Designing an antibody against a bacterial FeoA-like protein

A phenylalanine sits in a loop of our target, a bacterial ferrous iron transporter FeoA-like domain-containing protein, offering its ring to both chains of an antibody Fv. Every structure here is modelled, and every effect on binding is a computed judgment of that interface, never a measurement.

The target: MQAINLTDLKHGKDAQILEISKTLPGVQEKLIAMGILPGKTISLLHSFPSYVFQIGHSRFAVDHEIASAISIKMLEI

The starting antibody: VH: EVQLVESGGDLVKPGGSLKLSCAASRFTFSRSTMSWVRQTPDKRLEWVATITGGGDYTYYPDSVKGRFTISRDNAKNTLYLQMSSLRSEDTAMYYCARVAFDAMAYWGQGTSVTVSS VL: DVVMTQTPLSLPVSLGDQASISCRSSQSLLNEFGETNLHWYLQKPGQSPKVLMYKVSNRFSGVSDRFSGSGSGTDFTLKISRVEAEDLGVYFCSQAKNDTVTFGAGTKLELK

Here is the predicted structure of the unmutated complex.
């Protein structure tokens, strides 16, 4: 199965966060501080200019580089 | 070392059509949000179109919506802009850009489009 | 639409001067998620634009620390601590709030 990230998620679909890449300095720590964690269910609402996504009742906006660091697994049905 | 090379610019008459291409190399094109930005003769910059890496979502300002279509062929590492119903105000240098950090971070050298009677 | 107003339109300098370029937006660029997508670009003579700064104050990779960006809301500033010949050209700001991108008219940094 090919690895996918938040930028691959279709609008309105749910996925589970698997991991957050350490390739960008400080990104993992910032996402953790925002509550964006492995195991959370995430849905993507908008993809430009920023990636806008929802976890529970909270909405978040990140740039393309940060969205690419959020590894996901598609939720079946 | 991102490389972006635009082509297909030409002189066309009002109402005409033209398709621009942008050859991309030295980055993962299929994972990159790509845009077209134009610079008009008065040197102003105007965003024209954006497409997500997978090609699922496209975005346009009202000035070109319905007349311009951005597309991509990820197998060929090529971005396209199909322009139709061209007007004199579409005269510009057209740049291909790779989006990073929500900015137009990498730009090509441009291709010139002139719309004139 | 969000209108971006740059001042001055032309900024004559001597090498070694400090320079300050203003960008003002017609509405606040702070979004509900606490981010401000205000970016700066430099177009050197005969070249395509290049990104300098993203999200107000962050320098893009390879950009000299002589450049600094500041501001919030509707009022933003790019500063150059000591102008060098390689800094000459046209500076553009841009915004990416909501679902559009718009640019300022540019500020030409040129020798006296």
């Amino acid at each position: 199965m090919q690895a996918i990230n938040l930028t691959d998620l279709k609008h309105g679909k749910d996925a589970q966060i698997l991991e957050i890449s350490k390739t960008l300095p400080g990104v993992q720590e910032k996402l953790i501080a925002m509550g964006i964690l492995p195991g959370k269910t995430i849905s993507l609402l908008h993809s430009f200019p920023s990636y806008v996504f929802q976890i529970g009742h909270s909405r978040f906006a990140v740039d393309h580089e940060i969205a690419s660091a959020i590894s996901i697994k598609m939720l079946e049905i | 070392e991102v490389q972006l090379v635009e082509s297909g610019g030409d002189l066309v008459k009002p109402g005409g059509s033209l398709k621009l291409s942008c050859a991309a190399s030295r980055f993962t094109f299929s994972r990159s949000t790509m845009s077209w930005v134009r610079q008009t003769p008065d040197k102003r910059l105007e965003w024209v179109a954006t497409i997500t890496g997978g090609g699922d979502y496209t975005y346009y300002p009202d000035s070109v919506k319905g007349r311009f279509t951005i597309s991509r062929d990820n197998a060929k590492n090529t971005l396209y802009l199909q322009m139709s119903s061209l007007r004199s105000e579409d005269t510009a240098m057209y740049y291909c850009a790779r989006v990073a950090f929500d900015a137009m971070a990498y730009w090509g050298q441009g291709t010139s489009v002139t719309v004139s009677s | 639409d969000v209108v971006m107003t740059q001042t001055p339109l032309s900024l004559p300098v001597s090498l070694g001067d400090q320079a300050s370029i203003s960008c003002r937006s017609s509405q606040s660029l702070l979004n509900e998620f606490g981010e401000t997508n205000l970016h700066w670009y430099l177009q050197k003579p005969g070249q395509s634009p290049k990104v300098l700064m993203y999200k107000v104050s962050n320098r893009f990779s390879g950009v000299s620390d002589r450049f600094s960006g500041s501001g919030s809301g509707t009022d933003f500033t790019l500063k150059i601590s000591r102008v060098e010949a390689e800094d000459l050209g046209v500076y553009f700001c841009s915004q990416a709030k909501n679902d559009t991108v718009t640019f300022g008219a540019g500020t030409k940094l040129e020798l006296k």

H: and L: mark the antibody's heavy and light chains, each numbered sequentially; target residues carry no prefix. That phenylalanine is Phe48, surrounded at first by H:Trp47, H:Thr50, H:Tyr59 and L:Val101. Each mutant is made from, and compared with, the baseline, the best design so far.

Mutant 1. What happens if we swap H:threonine 33 to isoleucine, H:aspartate 56 to glycine, H:tyrosine 59 to serine and L:aspartate 99 to asparagine? Prediction: it ranks worse. In the baseline, H:Thr33 in CDR-H1 hydrogen-bonds to Tyr51, and H:Tyr59 in CDR-H2 lies against His46 and Phe48, while both aspartates only graze the target. The mutant has no reliable pose, but losing a hydroxyl and a ring plausibly costs it.

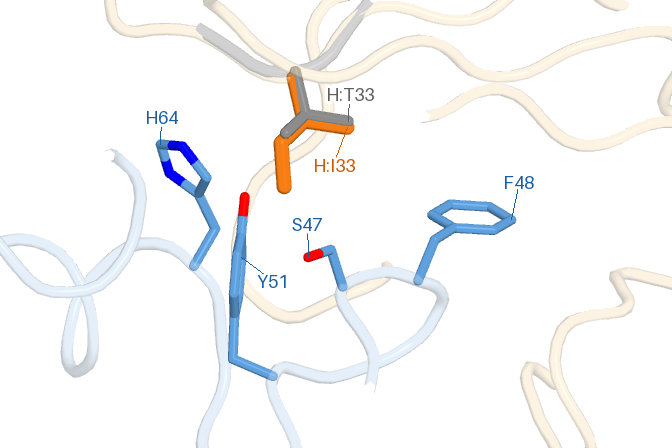
H:threonine 33 to isoleucine, overlaid on the baseline pose near Ser47, Phe48 and Tyr51, with the old side chain gray, the new orange and the target blue. The close-ups each come from a single predicted structure, whose polar contacts are dashed; the text counts only contacts that most of the models share.

Mutant 2. How about H:valine 99 to alanine with H:aspartate 102 to tyrosine, both in CDR-H3? Prediction: computed binding goes down. H:Val99 has no consistent contact, whereas H:Asp102 hydrogen-bonds to Ser50 and rests against Asp63. A bulky ring may not fit this polar spot, though the mutant's placement is too uncertain to tell.

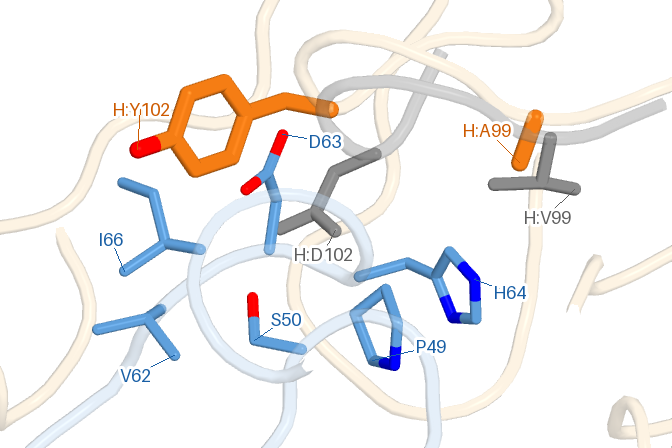
H:aspartate 102 to tyrosine and H:valine 99 to alanine, with Pro49, Ser50 and Asp63.

Mutant 3. What do H:serine 32 to glutamate and L:phenylalanine 33 to leucine do? Prediction: the ranking is about unchanged, and we keep the baseline. L:Phe33 in CDR-L1 covers Val52, Arg59, Phe60 and Ala61; leucine shifts to Met34, Ala61 and Val62, suggesting that another hydrophobic group can serve. H:Ser32 only brushes His64, and glutamate there brings negative charge near Glu65. H:Arg31 also loses its hydrogen bond to the Ala3 backbone.

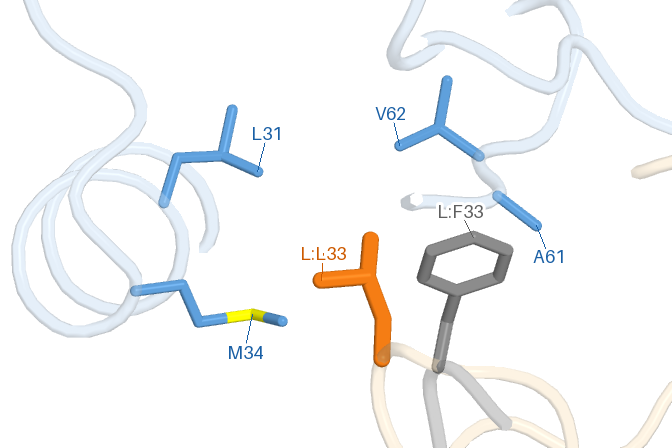
L:phenylalanine 33 to leucine, with the old binder overlaid on the new pose, near Met34, Ala61 and Val62.

Mutant 4. And H:threonine 50 to phenylalanine with L:lysine 55 to histidine? Prediction: affinity is expected to decrease. H:Thr50 in CDR-H2 touches Phe48, and L:Lys55 in CDR-L2 forms a salt bridge with Asp63. No dependable pose emerges, but a ring could crowd Phe48, and the shorter, mostly neutral histidine is a poor partner for aspartate.

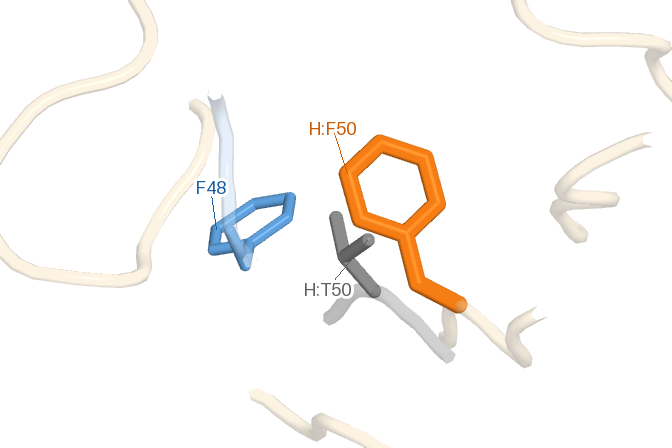
H:threonine 50 to phenylalanine beside Phe48.

Mutant 5. What follows from H:arginine 31 to lysine and L:glutamate 35 to leucine? Prediction: computed binding goes up sharply, and this becomes the baseline. In CDR-H1, lysine keeps arginine's salt bridge to Asp8 and backbone hydrogen bond to His64, gives up the Ala3 bond and lies closer along Asp8. In CDR-L1, glutamate only skims Ser50 and Ala61, whereas leucine settles onto Ala61. Covering that nonpolar surface may help, though neither swap is tested alone.

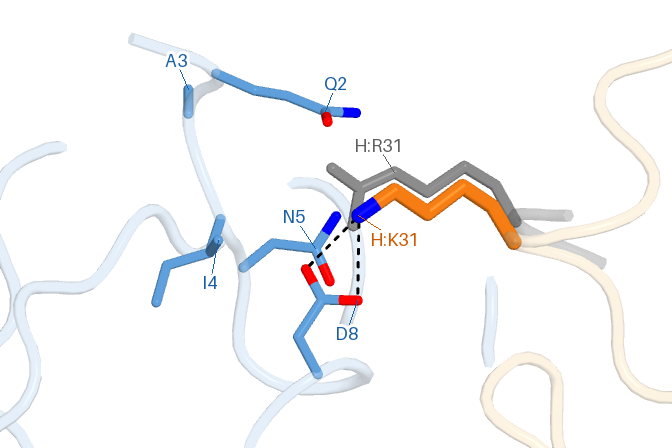
H:arginine 31 to lysine, with Ala3, Asn5 and Asp8.

Mutant 6. Suppose we try H:lysine 31 to arginine and L:asparagine 37 to glutamine? Prediction: the pair is predicted to weaken binding. Arginine retains the bonds to Asp8 and His64 but lies less snugly on Asp8, and glutamine in CDR-L1 keeps the hydrogen bond to Ser50. Elsewhere, H:Thr33 lets go of Tyr51. These modest shifts do not clearly explain the drop.

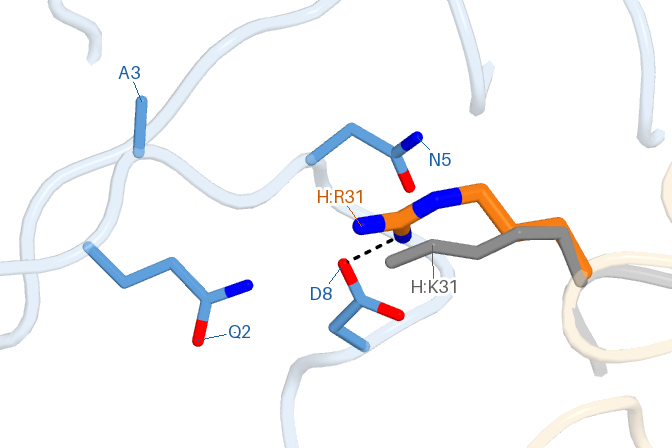
H:lysine 31 to arginine near Ala3, Asn5 and Asp8.

Mutant 7. What about H:serine 32 to valine, H:alanine 100 to leucine, H:phenylalanine 101 to tryptophan and L:asparagine 98 to aspartate? Prediction: it ranks far worse. H:Phe101 in CDR-H3 leans on Glu65, and the other original residues make only glancing contact. Enlarging neighbouring CDR-H3 residues may crowd the helix around Glu65, but without a trustworthy pose that remains a guess.

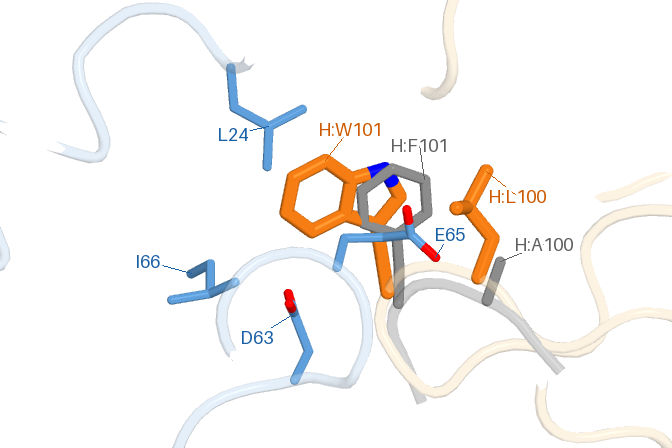
H:phenylalanine 101 to tryptophan and H:alanine 100 to leucine, near Asp63, Glu65 and Ile66.

Mutant 8. Where do H:tyrosine 59 to proline, H:alanine 100 to valine, L:phenylalanine 33 to histidine and L:aspartate 99 to threonine take us? Prediction: expected affinity decreases steeply, and the complex is poorly defined. Proline removes a ring from Phe48 and may distort CDR-H2. Histidine puts a more polar ring where L:Phe33 covers the strands around Val52 and Ala61. Either could outweigh the other swaps, which replace marginal contacts.

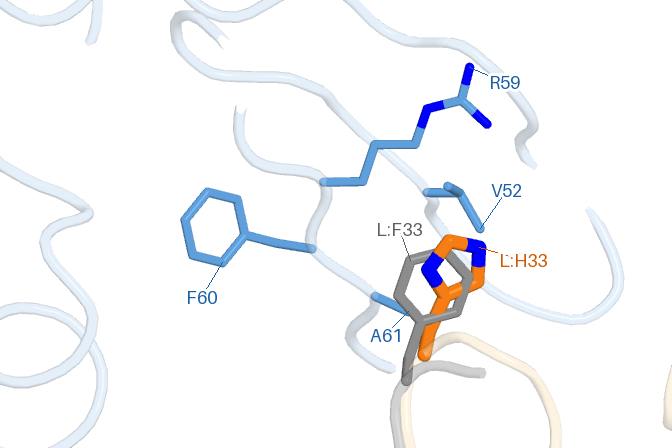
L:phenylalanine 33 to histidine, with Val52, Arg59, Phe60 and Ala61.

Mutant 9. What comes of H:serine 32 to tyrosine, L:leucine 35 to isoleucine, L:asparagine 37 to glutamine and L:aspartate 99 to arginine? Prediction: computed binding goes up, giving a new baseline. Tyrosine rests on His64, and arginine in CDR-L3 lies against His46 and Phe48; the shorter originals scarcely reach these rings. Glutamine keeps the Ser50 bond, while isoleucine loosens on Ala61. H:Thr33 trades Tyr51 for Phe48 and the Ser47 backbone. H:Thr52 meets His11, as H:Tyr57 loses Lys10 and its bond to the His11 backbone. Better ring coverage may explain the gain, but the credit belongs to the set.

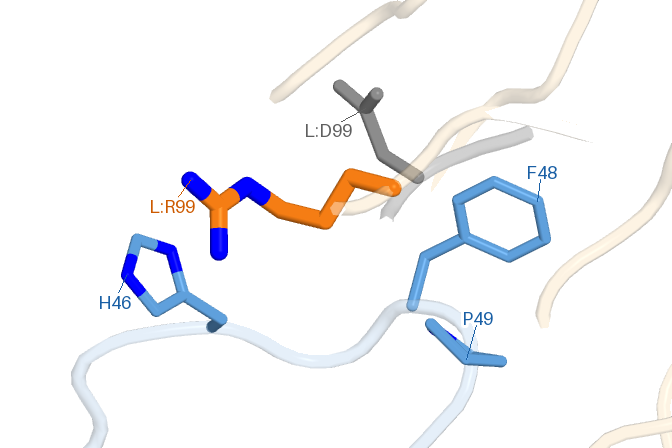
L:aspartate 99 to arginine, with His46, Phe48 and Pro49.

Mutant 10. How do H:tyrosine 57 to serine and L:phenylalanine 33 to glutamine fare? Prediction: they rank much worse. H:Tyr57 in CDR-H2 lies against His11, and L:Phe33 covers the strand patch. Both rings give way to smaller polar groups, which probably leave these surfaces bare, though the resulting pose is uncertain.

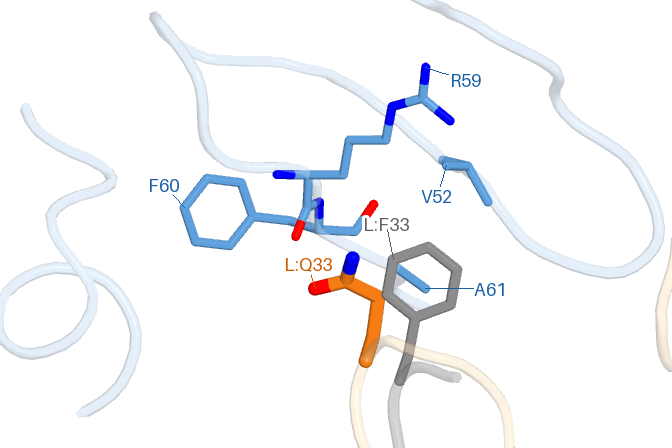
L:phenylalanine 33 to glutamine beside Val52, Arg59, Phe60 and Ala61.

Mutant 11. What if we combine H:lysine 31 to asparagine, H:phenylalanine 101 to histidine, H:aspartate 102 to asparagine and L:arginine 99 to aspartate? Prediction: binding is predicted to weaken greatly, with no settled arrangement. Neutral asparagine cannot keep the salt bridge to Asp8, and aspartate likely gives up arginine's reach to His46 and Phe48. The CDR-H3 swaps also alter the partners of Glu65 and Ser50, so no single cause stands out.

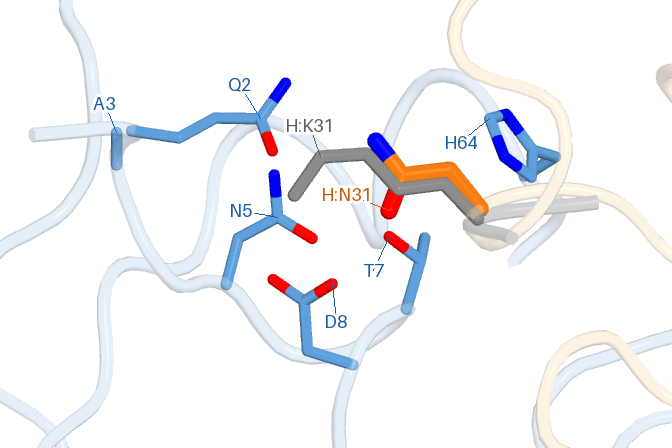
H:lysine 31 to asparagine, overlaid on the baseline pose near Thr7, Asp8 and His64.

Mutant 12. And H:lysine 31 to arginine with H:valine 99 to leucine? Prediction: it ranks better and becomes the baseline. Arginine keeps the Asp8 and His64 bonds, lies along Thr7 and Asp8, and adds hydrogen bonds to the Ala3 backbone and, through its own backbone, to Tyr51. Leucine extends valine's contact with Phe48 to Pro49, while H:Met104 leaves Phe48. The same arginine swap appears in mutant 6, so its value seems to depend on its neighbours.

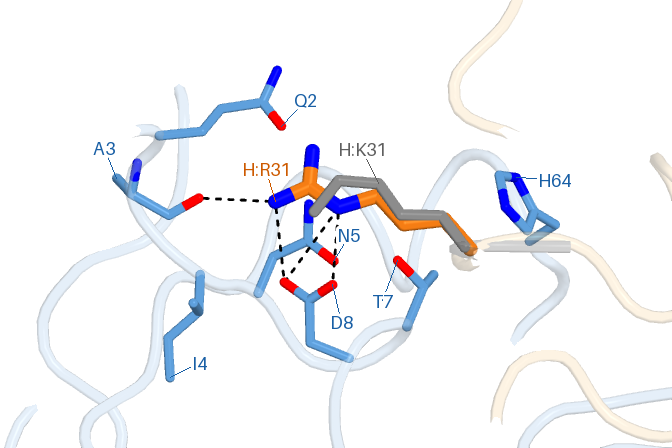
H:lysine 31 to arginine, with Ala3, Thr7, Asp8 and His64.

Mutant 13. What should we expect from H:tyrosine 32 to arginine, H:threonine 50 to valine, H:tyrosine 59 to phenylalanine and H:phenylalanine 101 to methionine? Prediction: computed binding goes down a long way. Yet arginine adds a hydrogen bond to His64 and a salt bridge to Glu65, and methionine's backbone bonds to Glu65. H:Asp56 trades packing against Lys10 for a salt bridge. Valine and phenylalanine still touch Phe48, but H:Thr33 and the framework's H:Trp47 lose it. That loosening may matter, although the contacts do not fully explain so large a fall.

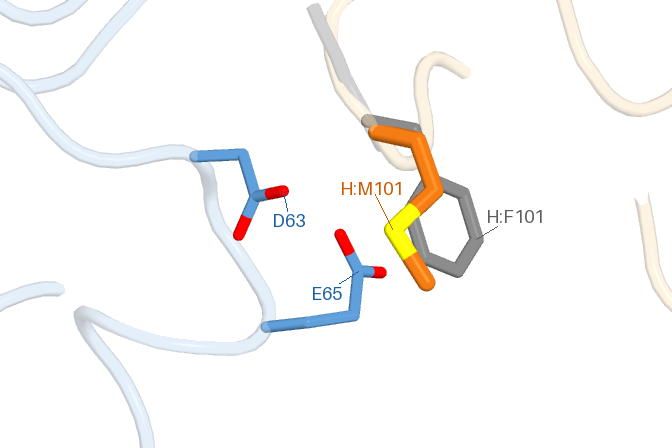
H:phenylalanine 101 to methionine near Asp63 and Glu65.

Mutant 14. How about H:glycine 54 to isoleucine, H:aspartate 56 to asparagine, H:aspartate 102 to valine and L:arginine 99 to proline? Prediction: it ranks far worse and cannot be placed reliably. In CDR-H2, H:Gly54 skims Lys10, while H:Asp56 rests on it and bonds to the His11 backbone; added bulk and lost charge could disturb this. Valine's side chain cannot hydrogen-bond to Ser50, and proline lacks arginine's reach toward His46 and Phe48.

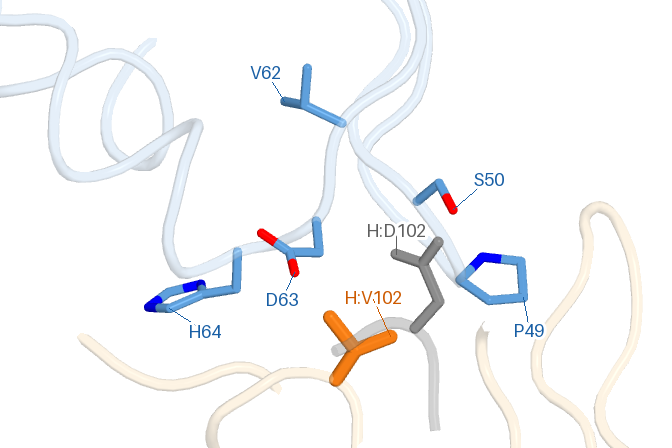
H:aspartate 102 to valine, with Pro49, Ser50 and Asp63.

Mutant 15. What do H:aspartate 102 to tyrosine and L:phenylalanine 33 to asparagine give? Prediction: modelled affinity decreases markedly, and no convincing pose remains. Compact H:Asp102 fits against Pro49, Ser50 and Asp63, where tyrosine may be too large. Asparagine offers little to the patch that L:Phe33 covers.

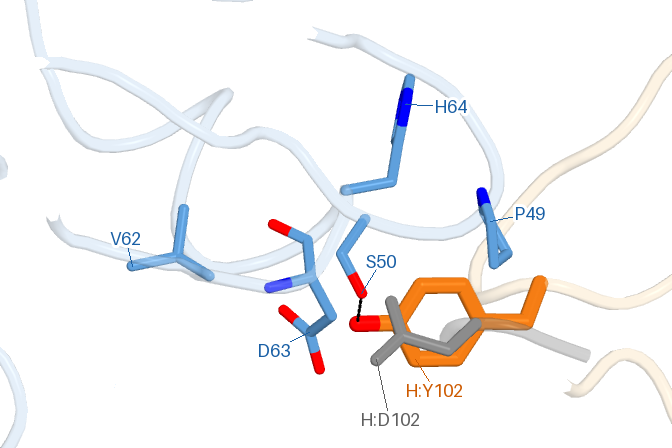
H:aspartate 102 to tyrosine beside Pro49, Ser50 and Asp63.

The best design is mutant 12, which ranks far better than the start and has a confidently modelled interface. It carries forward H:Tyr32, H:Leu99, L:Ile35, L:Gln37 and L:Arg99, with H:Arg31 restored.

Its sequence: VH: EVQLVESGGDLVKPGGSLKLSCAASRFTFSRYTMSWVRQTPDKRLEWVATITGGGDYTYYPDSVKGRFTISRDNAKNTLYLQMSSLRSEDTAMYYCARLAFDAMAYWGQGTSVTVSS VL: DVVMTQTPLSLPVSLGDQASISCRSSQSLLNEFGITQLHWYLQKPGQSPKVLMYKVSNRFSGVSDRFSGSGSGTDFTLKISRVEAEDLGVYFCSQAKNRTVTFGAGTKLELK

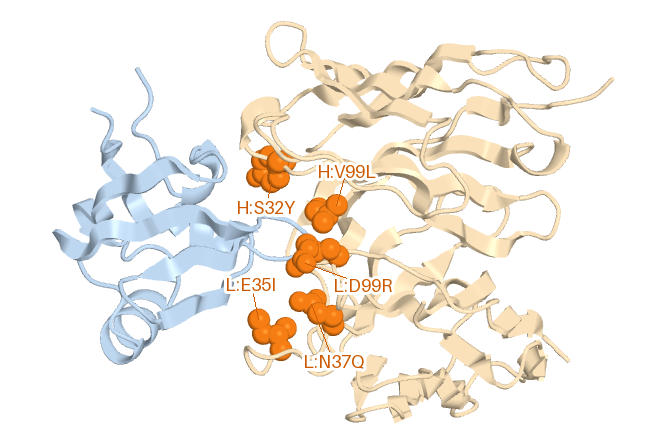
The final complex, target pale blue and binder pale orange, with side chains that differ from the start as orange spheres.

So what does this target want? The predictions favor enclosing Phe48 and its neighbour Pro49, using the rings of H:Trp47 and H:Tyr59, the small H:Thr33 and H:Thr50, the aliphatic H:Leu99, L:Ala96 and L:Val101, and the long L:Arg99. They favor a hydrophobic side chain at L:33 over the strands, and rings at H:32, H:57 and H:101 against His64, His11 and Glu65. Around these go polar partners: lysine or arginine at H:31 for Asp8, L:Lys55 for Asp63, L:Glu32 for Arg59, and H:Asp102 and an amide at L:37 for Ser50.

Since swaps always come in groups, the cautions are inferences. The predictions disfavor polar residues at L:33, replacing H:Asp102, removing the rings at H:57 or H:59, and neutralizing H:31 or L:55. Nor do they necessarily reward extra salt bridges when the enclosure of Phe48 loosens.